The starting design is a 68-residue helical minibinder that lays its second and third helices against a largely helical surface of its target, a DUF4142 domain-containing protein from Pedobacter. All structures and binding outcomes here are computed, not measured.

Target sequence: MKKMKLGLVSIMLILFYSCKSDRLQTYEIEDATFVSMVISELAFQENLNQRLALTDDPALVQWSKKRKENIQNYINELKLKTNLAGLSLSGVALTVQQFELMNQLSELKGLALKSFLLKQLVNSDQEMIGLHVKAIGARGLKNADFREWADSKISFWQSHLNESQVIKL

Starting binder sequence: QSDYEDIFRESMEALLKSGDLDPETLNSRFISIYRAFREFYKKNGGEPSDSFDDLFLEFWRLLRERLA

Predicted complex (target, then binder):
Amino acid sequence: MKKMKLGLVSIMLILFYSCKSDRLQTYEIEDATFVSMVISELAFQENLNQRLALTDDPALVQWSKKRKENIQNYINELKLKTNLAGLSLSGVALTVQQFELMNQLSELKGLALKSFLLKQLVNSDQEMIGLHVKAIGARGLKNADFREWADSKISFWQSHLNESQVIKL
Amino acid sequence: QSDYEDIFRESMEALLKSGDLDPETLNSRFISIYRAFREFYKKNGGEPSDSFDDLFLEFWRLLRERLA
């Protein structure tokens, strides 16, 4: 009796959760909103990358060139997916928090500067992954084709993050 | 279904409590587990639920705070 009742309740709860319509698509993110979020973060990455390129470490300088190329390729795909031919990192304002981080960088030198740059680049690559997971979720991008493209970019940002995390100083 | 969310949650909790995995491995395993469960939902006629995506994002935030 109790085992049968508990089994029936568990089955009903499982079926209820499986059939519950909380999963109804309530996609809410406009293309321009997602573009704005990723462009803001990419502008920050470009500022960090410019500082990385000025270090005295040839391996970091070479890596900064690779990062710049990767980011430009991502932006080119984003332009095509959104039909925003004028999309650019030029003139994009940093957030208050990003600006404060750039000010902290200006006070650092040598190993402390390089360590802080790498930490911020790793954190920014992690932010990009989080933005793309949000974009493909149930409350994500309204545009289905753009949502599928964003899904395909998670592995791109994972690879980018992995490169950041294996850099030795 | 809820059993799979519990398994996902337990897997993410175990990884977050791991003291011996490097940051690259932790990030990679978080993403791999998320991808595996998302593919499972697709193959079994479901769509990813917002509770599942939100759960990943919460653990992703916690991991980033730990690694900061």
């Amino acid at each position: 009796m109790k085992k049968m009742k508990l089994g029936l309740v568990s089955i009903m709860l499982i079926l209820f959760y499986s059939c519950k319509s909380d999963r109804l698509q309530t996609y809410e993110i406009e293309d321009a909103t997602f573009v704005s979020m990723v462009i803001s973060e990419l502008a920050f990455q470009e500022n960090l990358n410019q500082r990385l390129a000025l270090t005295d470490d040839p391996a970091l300088v070479q890596w900064s060139k690779k990062r710049k190329e990767n980011i430009q390729n991502y932006i080119n795909e984003l332009k095509l997916k959104t039909n925003l031919a004028g999309l650019s990192l030029s003139g994009v304002a940093l957030t208050v928090q990003q600006f404060e981080l750039m000010n902290q960088l200006s006070e650092l030198k040598g190993l402390a500067l390089k360590s802080f740059l790498l930490k911020q680049l790793v954190n920014s690559d992690q932010e990009m992954i989080g933005l793309h997971v949000k974009a493909i979720g149930a409350r994500g991008l309204k545009n289905a084709d753009f949502r599928e493209w964003a899904d395909s970019k998670i592995s791109f940002w994972q690879s980018h993050l992995n490169e950041s995390q294996v850099i030795k100083l | 279904q809820s059993d799979y969310e519990d398994i996902f949650r337990e897997s993410m909790e175990a990884l977050l409590k791991s003291g011996d995995l490097d940051p690259e491995t932790l990030n990679s395993r978080f993403i791999s587990i998320y991808r595996a469960f998302r593919e499972f939902y697709k193959k079994n006629g479901g769509e990813p639920s917002d509770s599942f995506d939100d759960l990943f994002l919460e653990f992703w935030r916690l991991l980033r705070e730990r690694l900061a």

On binder helix 2, Asn27 hydrogen bonds to target Gln126 and Gln165, Ile31 and Tyr34 meet target Ile129 and Val133 respectively, and Arg35 and Arg38 pair with target Asp151. On helix 3, Phe56, Leu57 and Trp60 cover the target stretch from Gln126 to Lys134. To either side of them, binder Asp50 and Asp54 form salt bridges with target Arg139, and binder Arg64 with target Glu127. Every substitution is made in the binder, on the running best, which at first is this design.

The first mutant is Trp60Met. The tryptophan rests against target Gln126 and Ile129 and hydrogen bonds to the Gln126 backbone. Predicted binding by this variant trails far behind that of the running best. The mutant cannot be placed reliably on the target, so there are no new contacts to read. Methionine has neither the broad indole ring nor its NH donor, and either loss could matter. Trp60 stays.

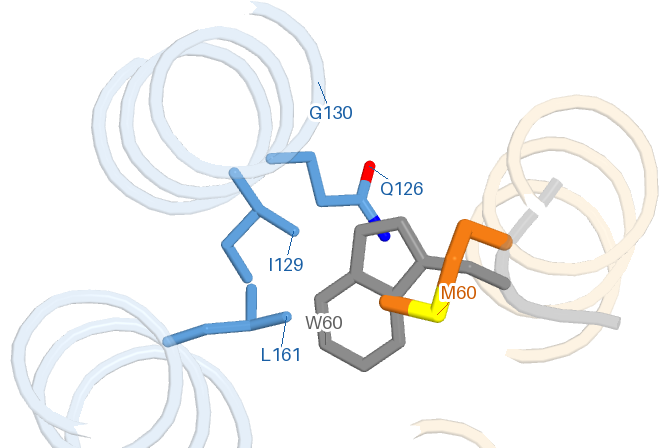
Trp60Met near target Gln126, Ile129, Gly130 and Leu161, with the old side chain in gray, the new one in orange and target residues in blue. These views use one predicted model apiece and draw its polar contacts as dashes; a bond that most other predictions lack is treated as absent in the text.

Pro48Tyr changes a proline in the loop between helices 2 and 3 that only grazes target Arg23 and Ala138. Predicted affinity after the substitution is essentially unchanged. The tyrosine backbone hydrogen bonds to target Arg23 and binder Tyr41 meets target Cys19, while binder Leu57 loses target Lys134. These gains and losses may offset each other, and the proline is kept.

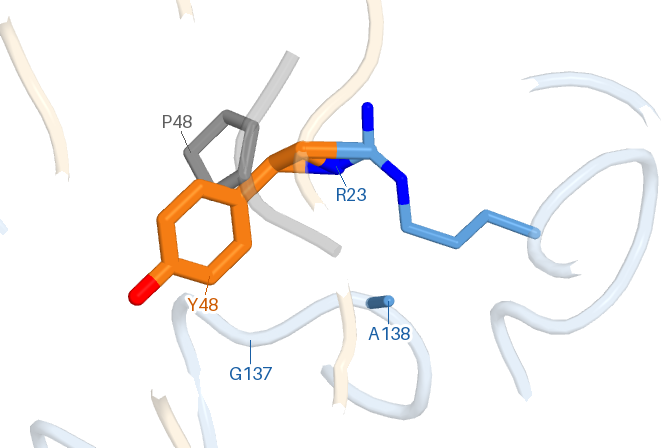
Pro48Tyr with target Arg23, Gly137 and Ala138.

Arg35Val replaces a helix 2 arginine that forms a salt bridge with target Asp151, hydrogen bonds to its backbone and leans on target Ile154. The binder ends up binding worse in the prediction. Valine makes no lasting contact with the target. Binder Lys42 picks up a salt bridge to Asp151, but other contacts lapse, including that of binder Ile31 with target Ile129. A short, neutral side chain probably cannot span the gap that arginine crosses, and the substitution is dropped.

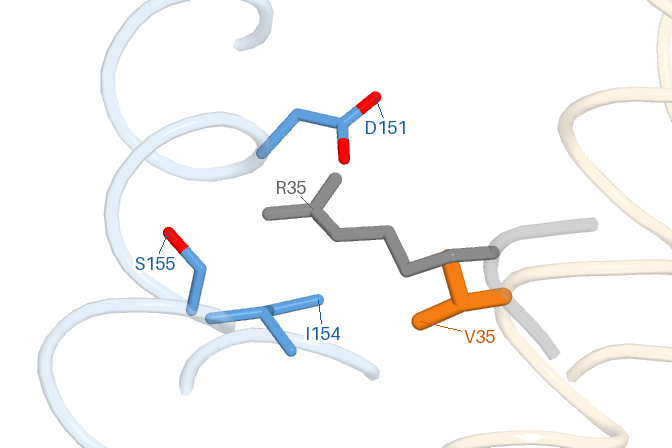
Arg35Val with target Asp151, Ile154 and Ser155.

Ile31Tyr puts an aromatic ring on helix 2, where isoleucine sits against target Ile129 and Gln158. This binder is predicted to be far weaker than the running best. The tyrosine keeps Gln158 but trades Ile129 for target Ile154. The binder moves, and its Arg35 loses both Ile154 and the hydrogen bond to the target Asp151 backbone. The ring seems too bulky for the site and may crowd its neighbor. Isoleucine is retained.

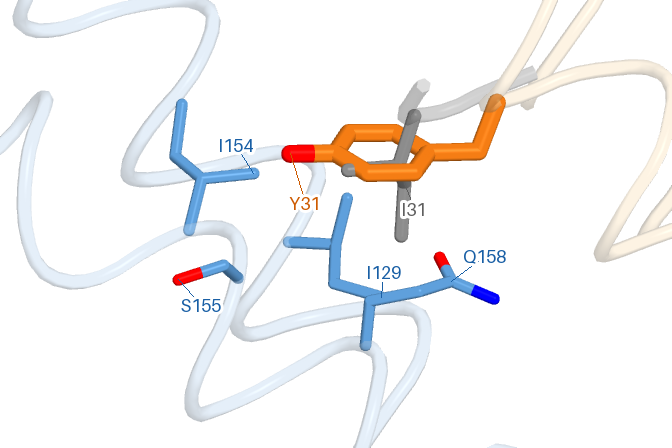
Ile31Tyr with target Ile129, Ile154, Ser155 and Gln158.

Phe56Ile alters the helix 3 ring that lies on target Val133. It leaves the modelled hold on the target much looser. Isoleucine hardly reaches Val133, and as the binder resettles its Tyr34 gains target Ile136 while its Ile31 loses target Ile129. The smaller, branched side chain likely leaves this hydrophobic spot poorly filled, so Phe56 remains.

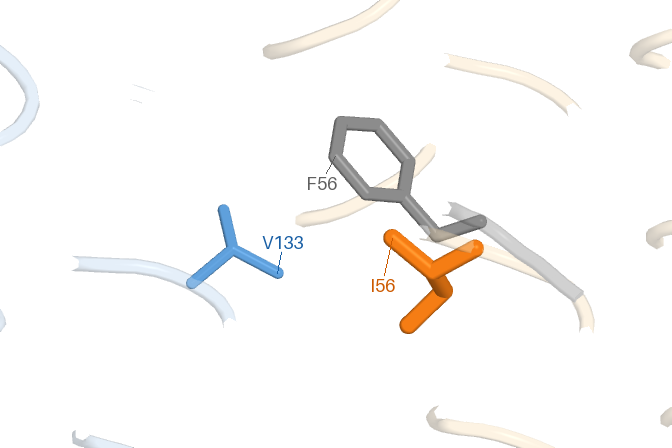
Phe56Ile with target Val133, the old binder laid onto the new pose.

Gly46Asn adds a side chain at a loop position with no persistent target contact. Computed binding by the variant resembles that of the running best. The binder shifts, but the asparagine finds no steady partner either, which may be why it makes so little difference. It is not carried forward.

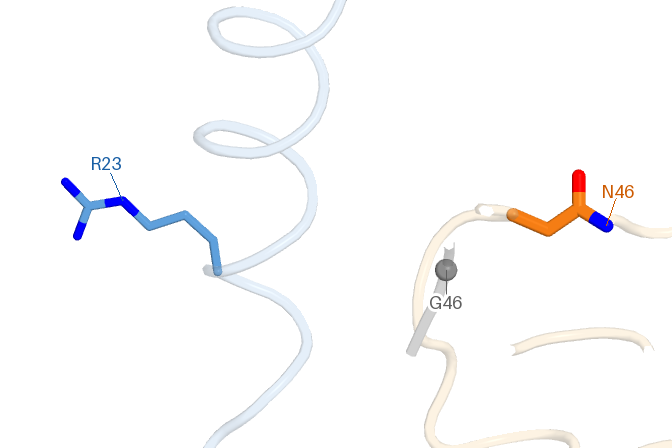
Gly46Asn with target Arg23.

Ser28Asn lengthens a helix 2 serine that just brushes target Gln158. Predicted affinity for the target improves. The asparagine hydrogen bonds to target Gln158 and Asn162, and the other contacts hold. Its amide, both a donor and an acceptor, apparently reaches partners that serine is too short to engage. This mutant becomes the running best.

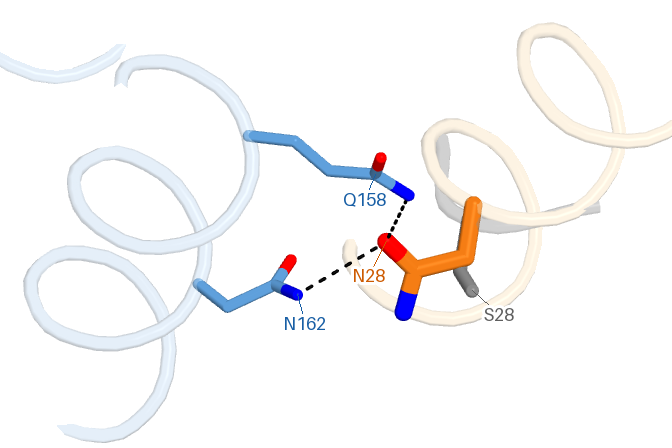
Ser28Asn with target Gln158 and Asn162.

Ile31Leu, made on the Ser28Asn design, moves the branch point of the side chain touching target Ile129 and Gln158. The binder is expected to end up binding worse. Leucine touches the same residues, but binder Arg35 gives up target Asp151 and Ile154 for a hydrogen bond to Gln158. In this setting the cost may lie in that rearrangement rather than in leucine's own packing. The running best is unchanged.

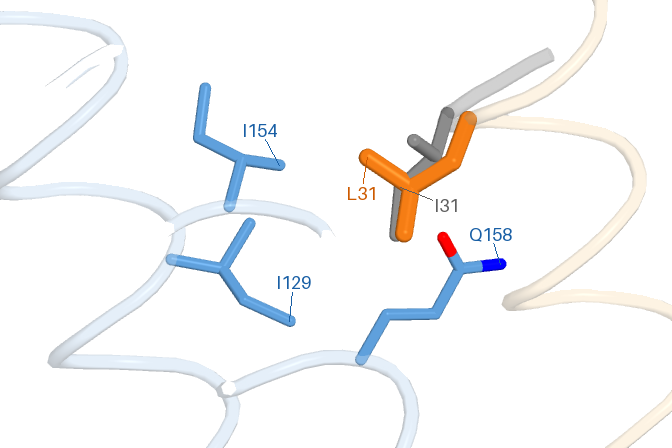
Ile31Leu with target Ile129, Ile154 and Gln158.

Tyr34Leu takes away the helix 2 ring that rests on target Val133. The resulting binder is computed to be much weaker than the running best. Leucine still touches Val133, although the binder sits differently. The contacts alone do not explain so large a drop; perhaps the broader ring helps set the docking angle. Tyr34 is kept.

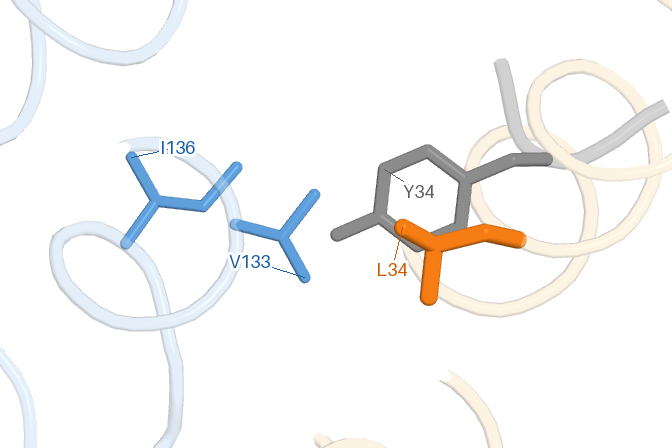
Tyr34Leu with target Val133 and Ile136.

Trp60Leu exchanges the tryptophan that covers target Gln126 and Ile129 and bonds to the Gln126 backbone. It leaves the predicted hold far looser, and no dependable bound arrangement emerges. Taken with the methionine mutant, this suggests that hydrophobicity is not enough here without the size, shape or hydrogen bond of the indole. The substitution is discarded.

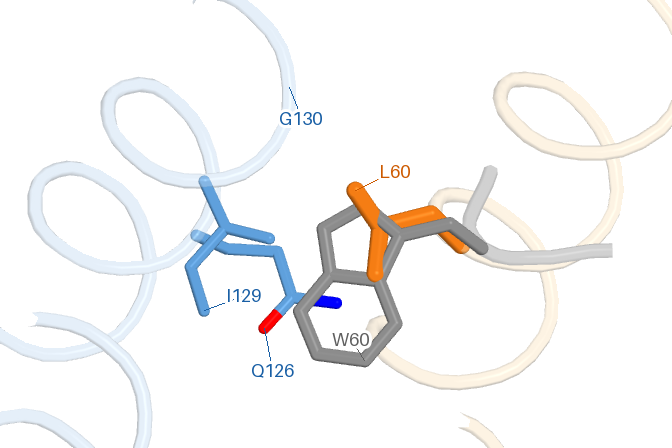
Trp60Leu with target Gln126, Ile129 and Gly130.

Leu57Phe enlarges the helix 3 residue lying over target Gly130, Val133 and Lys134. Predicted binding by this variant surpasses that of the running best. Phenylalanine covers the same residues in a shifted pose, in which binder Pro48 meets target Gly137 and binder Arg38 pairs with target Asp151. Binder Asn27 and Trp60 lose their hydrogen bonds to target Gln126, and binder Ile31 leaves target Ile129. Glycine exposes a flat patch on a helix, and a ring plausibly covers it well enough to outweigh those losses. The running best is now Ser28Asn+Leu57Phe.

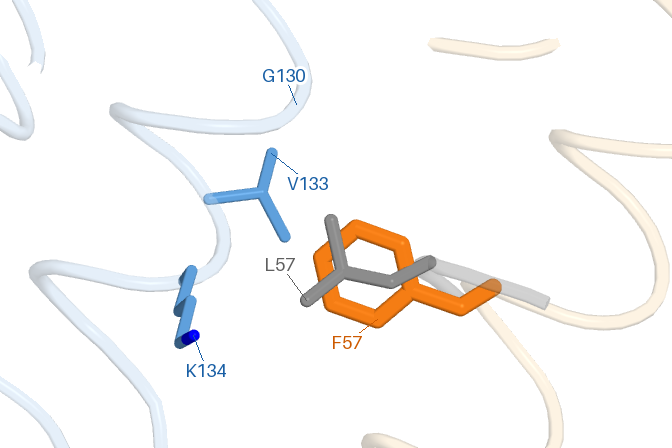
Leu57Phe with target Gly130, Val133 and Lys134.

Ala68Gln changes the binder's C-terminal residue, which has no regular contact with the target. Modelled affinity is about the same afterward. The pose moves, but glutamine also stays clear of the target, presumably because it is too far from the interface. Alanine stays.

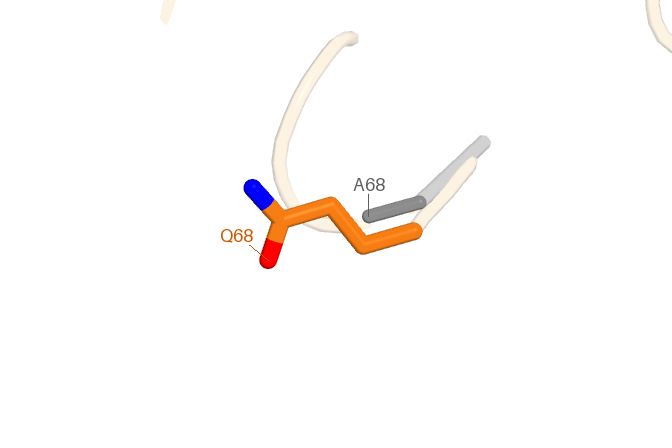
Ala68Gln, with no target residue close enough to be drawn.

Phe57Met swaps the ring over target Gly130, Val133 and Lys134 for a flexible chain. The binder ends up with far worse predicted binding. Methionine keeps Gly130 and Val133 but not Lys134, and binder Pro48 comes off target Gly137. Binder Ile31 regains target Ile129 and binder Trp60 its bond to the target backbone, without making up the difference. This fits a site that prefers a rigid, flat side chain, and Phe57 is retained.

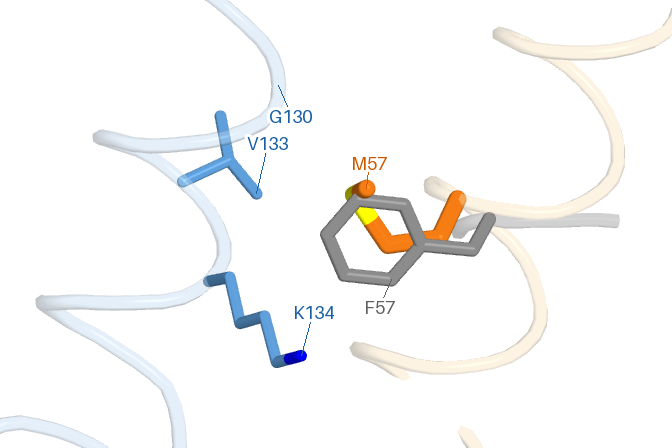
Phe57Met with target Gly130, Val133 and Lys134.

Phe56Trp enlarges the aromatic residue on target Val133. It leaves the computed hold much looser than that of the running best. Tryptophan still touches Val133, but the binder moves, its Asp53 losing target Gly137 as its Ile31 gains target Ile129. Since both isoleucine and tryptophan fare badly, the position seems to need something close to phenylalanine in size and shape. Phe56 stays.

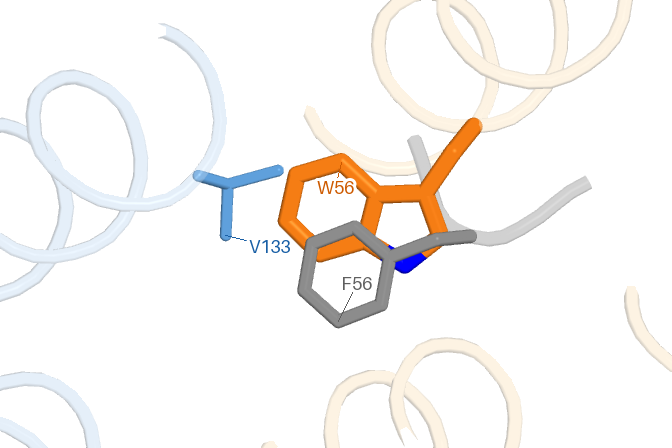
Phe56Trp with target Val133.

Arg38Glu reverses the charge of a helix 2 residue that lies along target Ile136 and forms a salt bridge with target Asp151. This binder is predicted to be far weaker than the running best, and it finds no reliable position on the target. The likely cause is that attraction to Asp151 becomes repulsion, though lost packing on Ile136 may contribute. The arginine is kept.

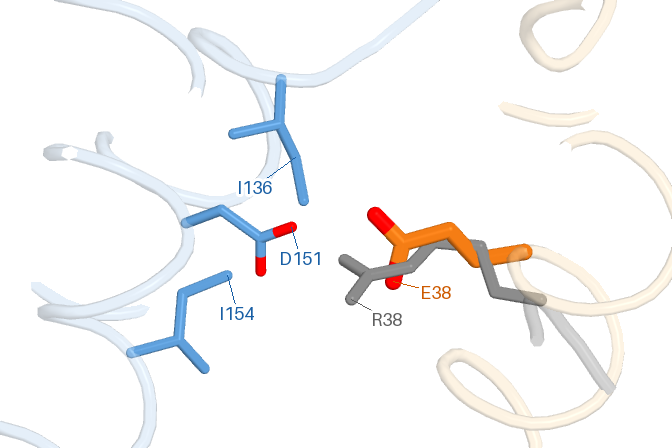
Arg38Glu with target Ile136, Asp151 and Ile154.

Ile31Leu is made on Ser28Asn+Leu57Phe, where the isoleucine touches target Gln158 but no longer target Ile129. Predicted binding by the variant surpasses that of the running best. Leucine reaches both residues as the binder shifts, and binder Glu47 loses target Gln25. The same substitution was unfavorable before Leu57Phe, when isoleucine already met Ile129, so leucine probably helps by closing a gap that opened with Phe57. It is carried forward.

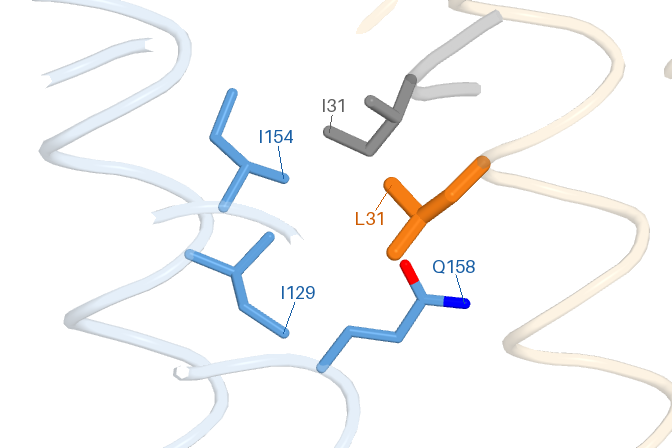
Ile31Leu with target Ile129, Ile154 and Gln158.

The best design overall is Ser28Asn+Ile31Leu+Leu57Phe. It is predicted to bind far better than the starting design, and its interface is modelled with confidence.

Final binder sequence: QSDYEDIFRESMEALLKSGDLDPETLNNRFLSIYRAFREFYKKNGGEPSDSFDDLFFEFWRLLRERLA

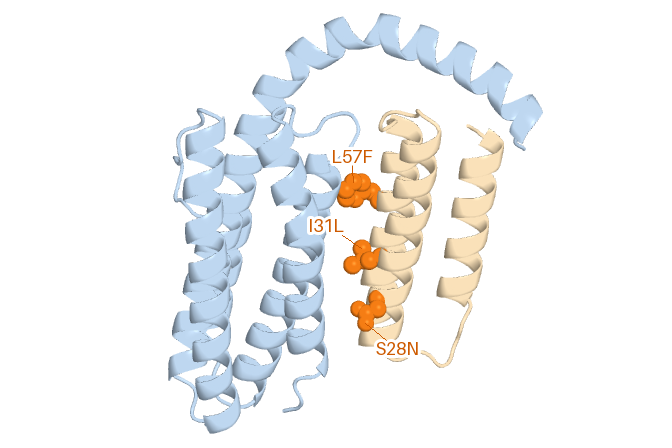
The whole final complex, with the target in pale blue, the binder in pale orange and the side chains of Ser28Asn+Ile31Leu+Leu57Phe as orange spheres.

Against this target, the predictions favor a closely fitted aromatic core over the target helix from Gln126 to Lys134. That means binder Trp60 on target Gln126 and Ile129, binder Tyr34 and Phe56 on target Val133, and binder Phe57 across target Gly130, Val133 and Lys134. Binder position 31 does best with an aliphatic side chain that reaches target Ile129: leucine alongside Phe57, but isoleucine alongside Leu57. Around the core, they favor binder Asn28 for hydrogen bonds to target Gln158 and Asn162, and binder Arg38 opposite target Asp151. They also favor the long reach of binder Arg35, which bonds to target Gln158 in the final design.

They disfavor aliphatic replacements for the core rings, bulkier rings at binder positions 31 and 56, a short hydrophobic residue at 35 and a negative charge at 38. The substitutions tried at binder positions 46, 48 and 68, outside the helices, make little predicted difference.